User: The target is the competence protein ComFB from Clostridiaceae: MTLYNFMETEAKYHLKEVLNKYPTACKCEECKNDILAIALNNLPPKYISRSIGEVSSKLKSQLEGQFPADILRELTKATEIVIRNPRHK

The starting nanobody is: QVQLVESGGGLVQAGGSLRLSCAASGFTSSITSWWWYRQAPGKEREWVAAITSGSGAAWYADSVKGRFTISRDNAKNTVYLQMNSLKPEDTAVYYCNVLVSRGYYDFEDYWGQGTQVTVSA

Here is the predicted structure of the unmutated complex.
Amino acid sequence: MTLYNFMETEAKYHLKEVLNKYPTACKCEECKNDILAIALNNLPPKYISRSIGEVSSKLKSQLEGQFPADILRELTKATEIVIRNPRHK
Amino acid sequence: QVQLVESGGGLVQAGGSLRLSCAASGFTSSITSWWWYRQAPGKEREWVAAITSGSGAAWYADSVKGRFTISRDNAKNTVYLQMNSLKPEDTAVYYCNVLVSRGYYDFEDYWGQGTQVTVSA
């Protein structure tokens, strides 16, 4: 049985691009995990089962329409927090 | 409290250009990012572009990539949206939104009243 949070998958995927645009941000795994934890705790989860081959067309359209903006917004907020309060340095 | 005023909307022929502006006033030193959204009649509001105040990093919705450019002028507390190669599908009320840091984990956003953009065939 495969069950995953679509928001977690997408936040991890987009994190590298976001961090590359913050040259002073620490990119170690601990700091990345801090950013992801903060961002994901502010995103409503979207659990999806892979065994149900298709997400409904309506849900997919809603995710594609708003999805990058919501994730981008929370990732940038979380990155700003971690920059101001680094674990090391 | 932050107040936002959009301007630069209007009627333009397909293929034309407009530049939208959004000027912020109030506690503007806490603005972390600037966002443009739009809403056509009978449709849900959709995201268009975003830019960070600090680094100036920018992102665009797929529907506007290559045609629209977001920029900001921190000295003027103003964000711009340069809209080129306009299409009738770009017809909408365009809204400015700013994200404001209010503390360590505390963020708040503010919306402008919107500016109408109409693109005729």

How does it sit on the target?

Reply: It lies mostly against helices. With each chain numbered sequentially, not by an antibody scheme, binder Trp35, Trp47 and Trp59 gather around target Leu72, while CDR2 hydrogen-bonds to target Lys21. In CDR3, Asn97 and Asp109 engage target Arg73, and Leu99, Tyr105 and Phe107 cover the stretch around target Lys77 and Ile81.

These structures are computer models, and the effects on binding are predictions made by scoring them, not measurements.

User: With that design as the reference, what does Trp59Arg/Tyr104Met do?

Reply: It is predicted to impair binding severely. In the reference, Trp59 of CDR2 rests against target Val18, Lys21, Leu72 and Thr76, and Tyr104 of CDR3 contacts target Arg84 and Asn85. The new design has no reliable pose. Arginine probably suits that largely nonpolar patch poorly, though either swap could be responsible.

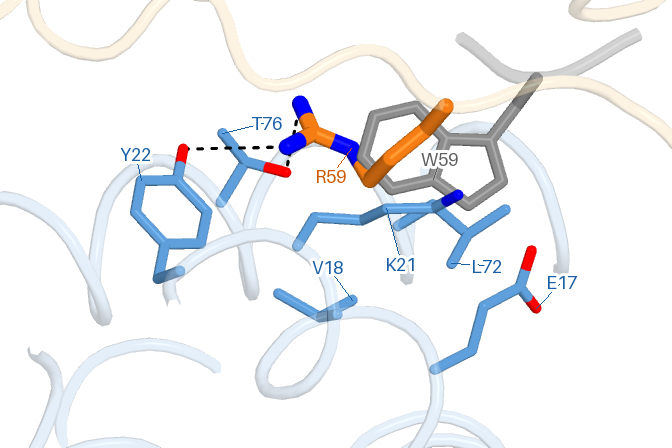
Trp59Arg near target Val18, Lys21, Leu72 and Thr76, with the old side chain gray, the new one orange and target residues blue. Only one of the repeated predictions is pictured each time, with dashes for its possible hydrogen bonds; the text goes by what most predictions agree on, which may be fewer bonds.

User: What about Trp35Ser?

Reply: Predicted affinity falls sharply. This CDR1 tryptophan lies against target Leu72 and Arg73, and with serine the nanobody cannot be placed with confidence. Such a small, polar side chain presumably leaves a gap where the ring sits.

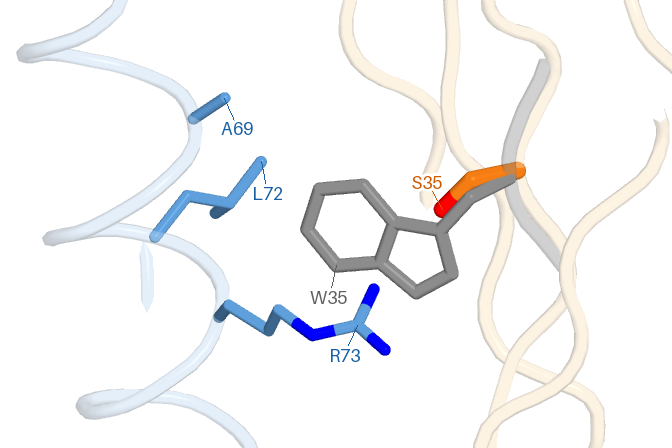
Trp35Ser laid onto the reference pose, beside target Ala69, Leu72 and Arg73.

User: And Ala57Tyr/Leu99Glu?

Reply: That brings a large predicted loss. Binder Ala57 touches target Lys21 and binder Leu99 touches target Lys77, but no dependable arrangement emerges after the swaps. Tyrosine may crowd CDR2, or glutamate may sacrifice nonpolar packing along the lysine's carbon chain.

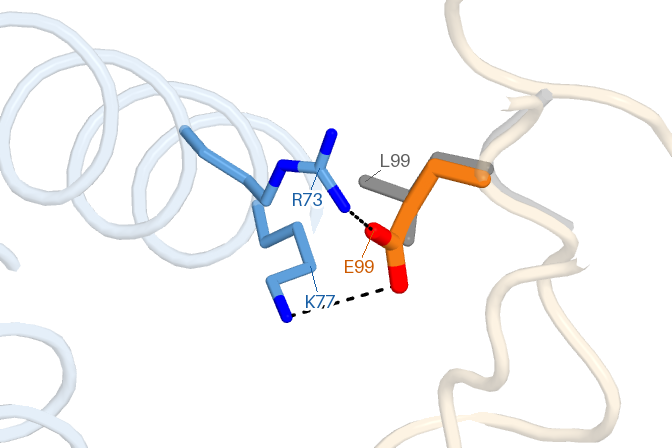
Leu99Glu beside target Arg73 and Lys77.

User: How does Tyr105Phe/Phe107Glu fare?

Reply: It is far inferior by the score. Both original CDR3 rings lean on target Ile81, with Phe107 also reaching target Lys77. The new pose is uncertain. A charge against isoleucine seems costlier than a missing hydroxyl, but this design cannot separate the two.

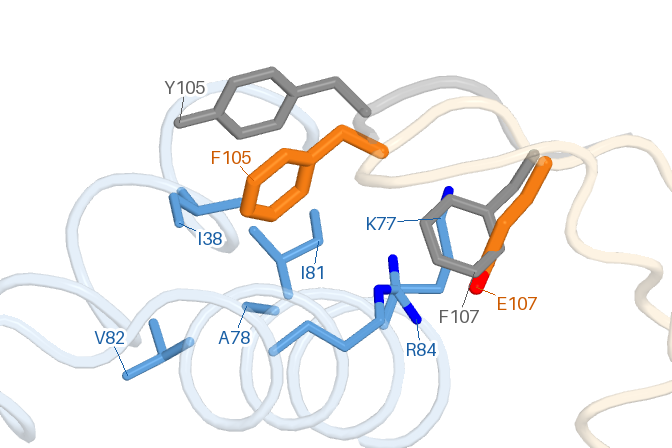
Tyr105Phe/Phe107Glu laid onto the reference pose, near target Lys77, Ile81 and Arg84.

User: What happens with Trp59Tyr/Asn97Tyr?

Reply: The pair is predicted to be very harmful, and it yields no trustworthy pose. Tyrosine may cover the patch around target Val18 and Leu72 less fully than binder Trp59. In place of binder Asn97, it may be too bulky to preserve the hydrogen bond to target Arg73.

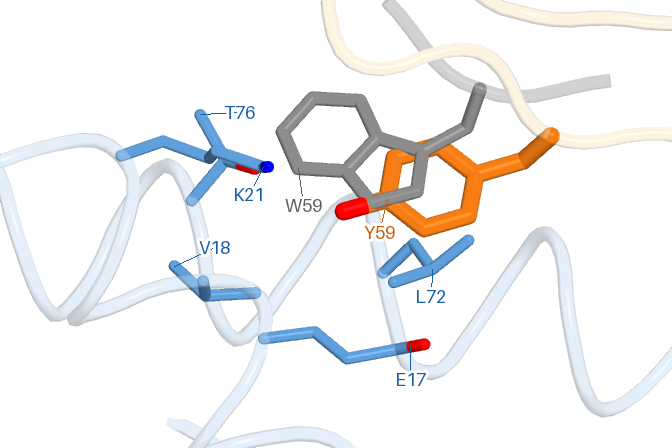
Trp59Tyr among target Val18, Lys21, Leu72 and Thr76.

User: And Ala50Val/Phe107Trp?

Reply: Predicted affinity drops steeply. Ala50 in CDR2 has no consistent target contact, whereas binder Phe107 sits on target Lys77 and Ile81. Both swaps add bulk, so crowding is plausible, but the pose is too uncertain to show where.

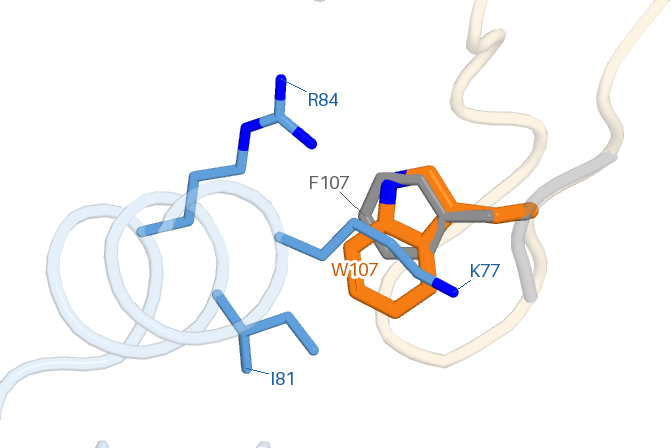
Phe107Trp beside target Lys77, Ile81 and Arg84.

User: What about Phe107Leu alone?

Reply: It is predicted to impair binding greatly, and the nanobody finds no convincing placement. Leucine is still nonpolar, so hydrophobicity alone seems insufficient against target Lys77 and Ile81.

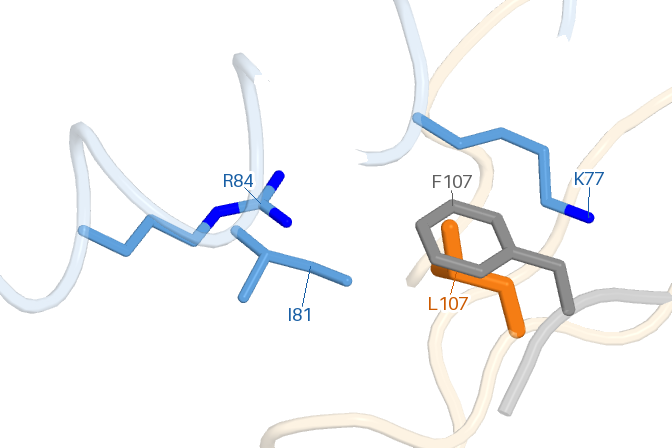
Phe107Leu beside target Lys77, Ile81 and Arg84.

User: What does Ala57Gly/Ala58Thr do?

Reply: It is predicted to improve binding, and this design becomes the reference. In CDR2, Gly57 only grazes target Lys21, while Thr58 keeps alanine's backbone hydrogen bond to that lysine. Binder Tyr104 loses its backbone bond to target Arg84. These contacts do not explain the gain.

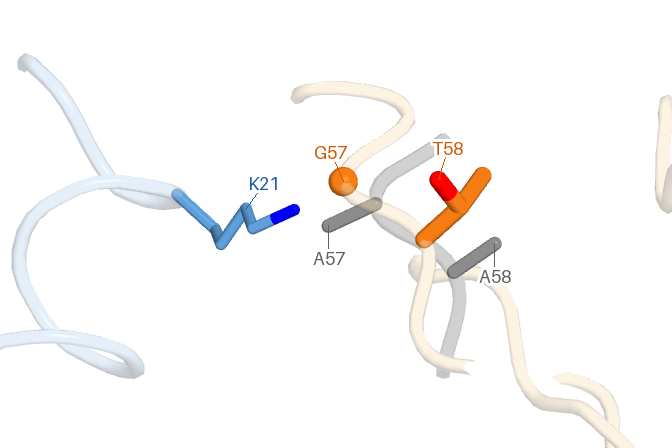
Ala57Gly/Ala58Thr next to target Lys21.

User: How about Thr32Arg/Tyr104Gln?

Reply: Predicted affinity rises, and both swaps join the reference. In CDR1, Arg32 keeps threonine's packing against target Glu80 and adds a salt bridge to it, despite approaching the positive target Arg84. Binder Gln104 stays against target Asn85 and adds a hydrogen bond. Binder Trp59 and Tyr105 also gain contact with target Glu17 and Asn85, respectively. The new polar pairings probably help, though neither swap can take sole credit.

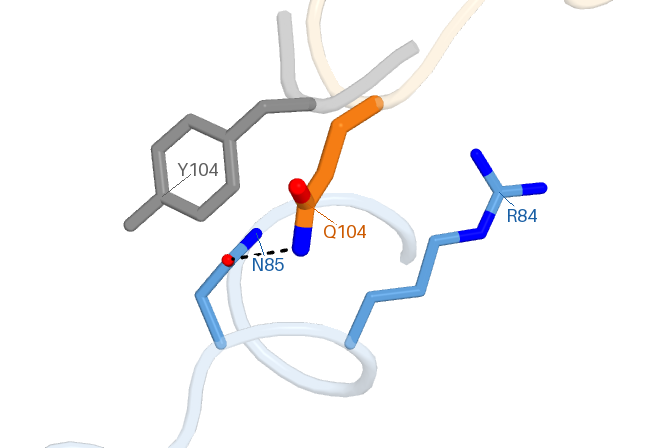
Tyr104Gln beside target Arg84 and Asn85.

User: And Thr58Pro?

Reply: That is a predicted loss. Binder Thr58 bonds to target Lys21 through its backbone, whereas proline, which is rigid and lacks an amide hydrogen, scarcely reaches it. The loop adjusts: binder Gly57 now bonds to the lysine's backbone, and binder Ser55 switches to target Thr24. Binder Arg32 also loses its packing against target Glu80. The replacement contacts apparently fail to compensate.

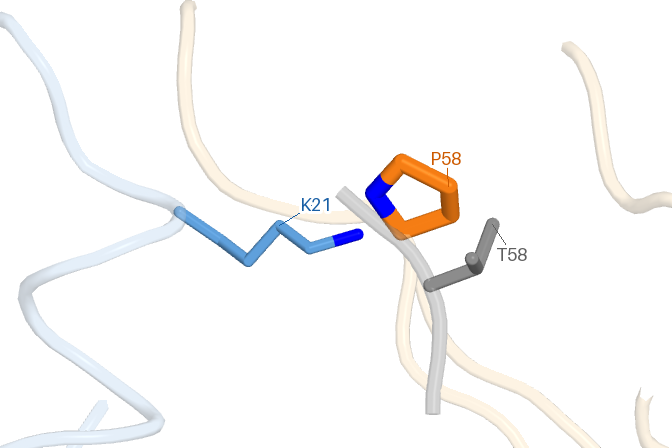
Thr58Pro next to target Lys21.

User: What does Arg32Ile do?

Reply: It is far inferior to the reference by the score. Isoleucine still touches target Glu80 but cannot form the salt bridge. This suggests that the charge pair is worth more than relief from any repulsion by target Arg84.

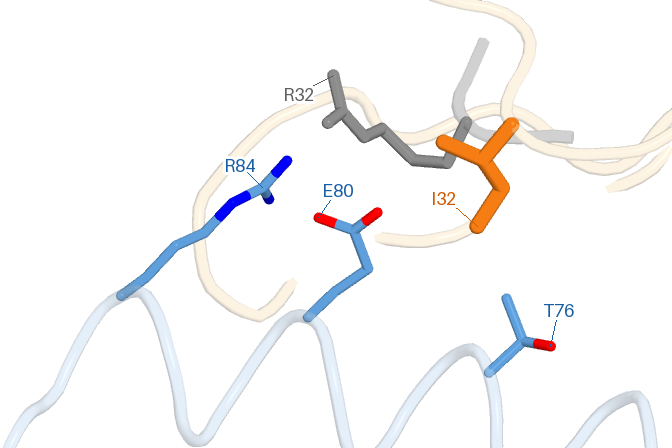
Arg32Ile near target Thr76, Glu80 and Arg84.

User: And Gly54Ser?

Reply: It is predicted to be harmless but no real help, so the reference keeps glycine. That CDR2 residue has no lasting target contact, and serine merely brushes target Tyr22 and Glu80, apparently too lightly to matter.

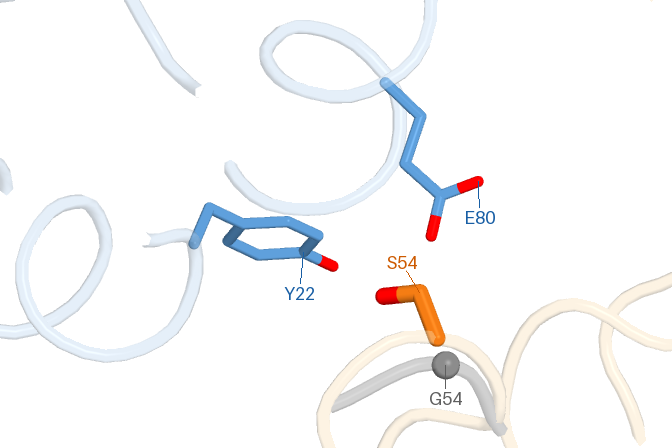
Gly54Ser near target Tyr22 and Glu80.

User: How does Arg32Asp/Ser55Gln fare?

Reply: Predicted affinity falls. Binder Asp32 forms a salt bridge with target Arg84 but sits near the negative target Glu80. Binder Gln55 trades serine's hydrogen bond to the target Lys21 backbone for one to target Thr24, and binder Trp59 loses contact with target Thr76. The substitute salt bridge may be why the loss is milder than with isoleucine, although the second swap clouds that comparison.

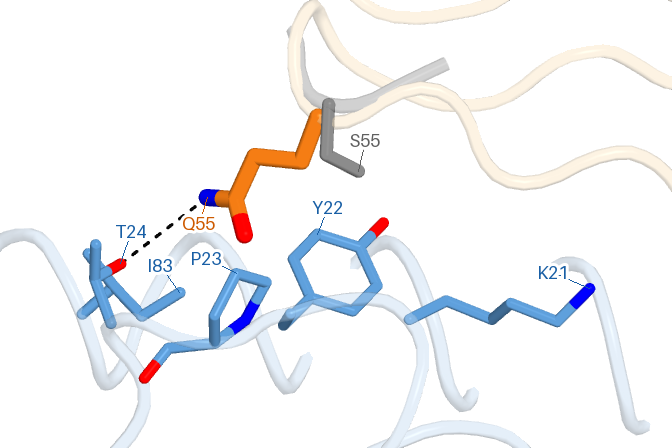
Ser55Gln beside target Lys21, Tyr22, Pro23 and Thr24.

User: What about Leu99Glu/Phe107Tyr?

Reply: The predicted loss is large. In the reference, these CDR3 residues together cover target Arg73, Lys77 and Ile81, and their more polar replacements give no credible pose. Both designs containing Glu99 fare badly, hinting that nearby positive charges do not make this a good site for an acid, though neither isolates it.

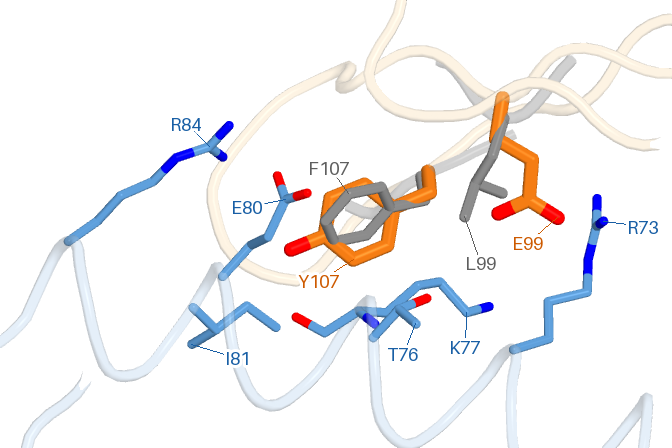
Leu99Glu/Phe107Tyr laid onto the reference pose, near target Arg73, Lys77 and Ile81.

User: And Leu99Asn by itself?

Reply: It is predicted to be very harmful. Leucine lies against target Arg73 and Lys77, but with asparagine the nanobody docks differently, and the new side chain just skims target Glu17 and Lys21. Since the two are similar in size, leucine's nonpolar character probably helps hold the original pose.

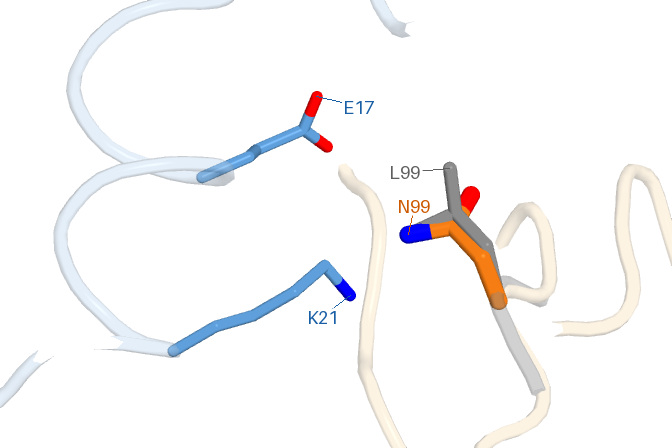
Leu99Asn near target Glu17 and Lys21, with the old binder laid onto the new pose.

User: What does Thr52Asp/Thr58Ser do?

Reply: Predicted affinity falls a long way. In the reference's CDR2, Thr52 rests on target Tyr22 and the Thr58 backbone bonds to target Lys21. The new design has no settled pose. Serine could in principle keep that bond, so a charge beside the aromatic ring is the likelier cause, though unproven.

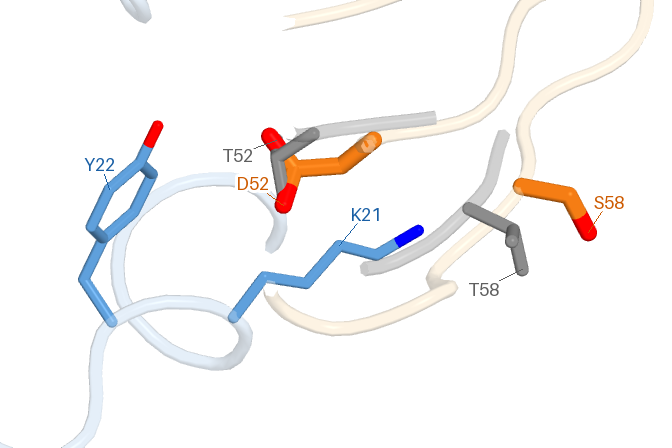
Thr52Asp/Thr58Ser beside target Lys21 and Tyr22.

User: How about Leu99Asn/Phe107Lys?

Reply: It is predicted to impair binding heavily. The pose changes, and both positions leave the target's Arg73, Lys77 and Ile81 surface. Binder Asn99 instead hydrogen-bonds to target Glu17, while binder Lys107 finds no stable partner. Leu99Asn alone causes a large predicted loss, so lysine's share is unclear.

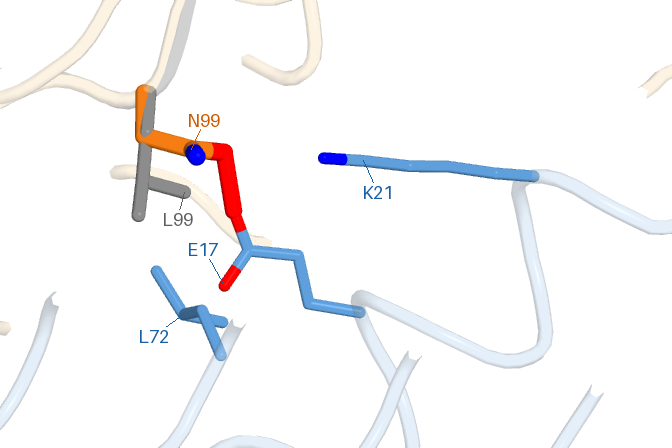
Leu99Asn near target Glu17, Lys21 and Leu72, with the old binder laid onto the new pose.

User: And Thr52Leu?

Reply: It brings a predicted gain, and this design becomes the reference. Leucine keeps threonine's contact with target Tyr22 and also reaches target Thr76. The longer, nonpolar side chain probably fills the space between that loop and helix better.

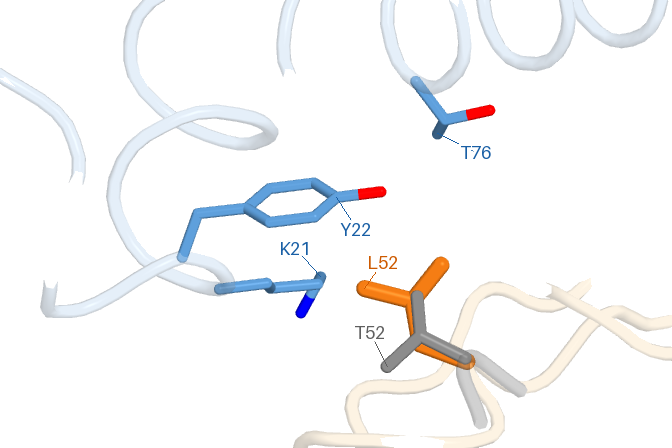
Thr52Leu among target Lys21, Tyr22 and Thr76.

User: What about Phe107Ile?

Reply: Predicted affinity is essentially unchanged, so the reference keeps phenylalanine. Isoleucine maintains the packing against target Lys77 and Ile81. Binder Tyr37 gains a hydrogen bond to target Arg73, and binder Gln104 bonds to target Asn85, as it does in an earlier reference. A ring thus seems unnecessary here. Shape may explain why isoleucine is tolerated and leucine is not, but the contacts do not settle it.

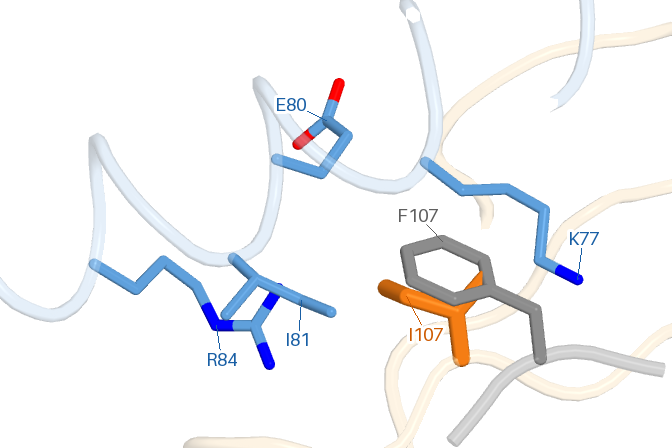
Phe107Ile beside target Lys77, Glu80, Ile81 and Arg84.

User: Which design is best overall?

Reply: The one carrying Thr32Arg/Thr52Leu/Ala57Gly/Ala58Thr/Tyr104Gln. It is far superior to the start by the score, and its interface is modelled with confidence.

Its sequence is: QVQLVESGGGLVQAGGSLRLSCAASGFTSSIRSWWWYRQAPGKEREWVAAILSGSGGTWYADSVKGRFTISRDNAKNTVYLQMNSLKPEDTAVYYCNVLVSRGQYDFEDYWGQGTQVTVSA

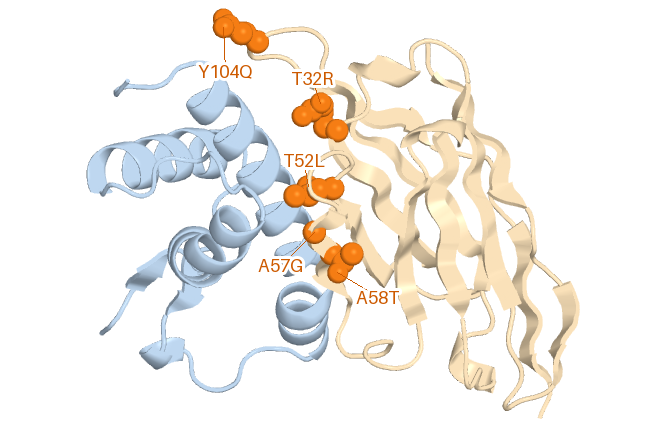
The final complex, with the target pale blue, the binder pale orange and side chains that differ from the start as orange spheres.

User: So what does this target want from a binder?

Reply: The predictions favor nonpolar cover for its helices, even along charged side chains. That means binder Trp35, Trp47 and Trp59 around target Leu72, binder Leu99 against target Arg73 and Lys77, and phenylalanine or isoleucine at binder position 107 against target Lys77 and Ile81. Of the tryptophans, only Trp35 has support from a single swap. Binder Leu52 extends this cover to target Tyr22 and Thr76.

Around that core, they favor matched polar partners, most clearly binder Arg32 with target Glu80. The best design also keeps binder Asn97 and Asp109 on target Arg73, and CDR2's hydrogen bonds to target Lys21.

They argue against shrinking binder Trp35, making position 99 polar, giving up Arg32, or placing proline at 58 or leucine at 107. Charges at binder positions 52, 59 and 107 also look unfavorable, though that evidence comes only from paired swaps.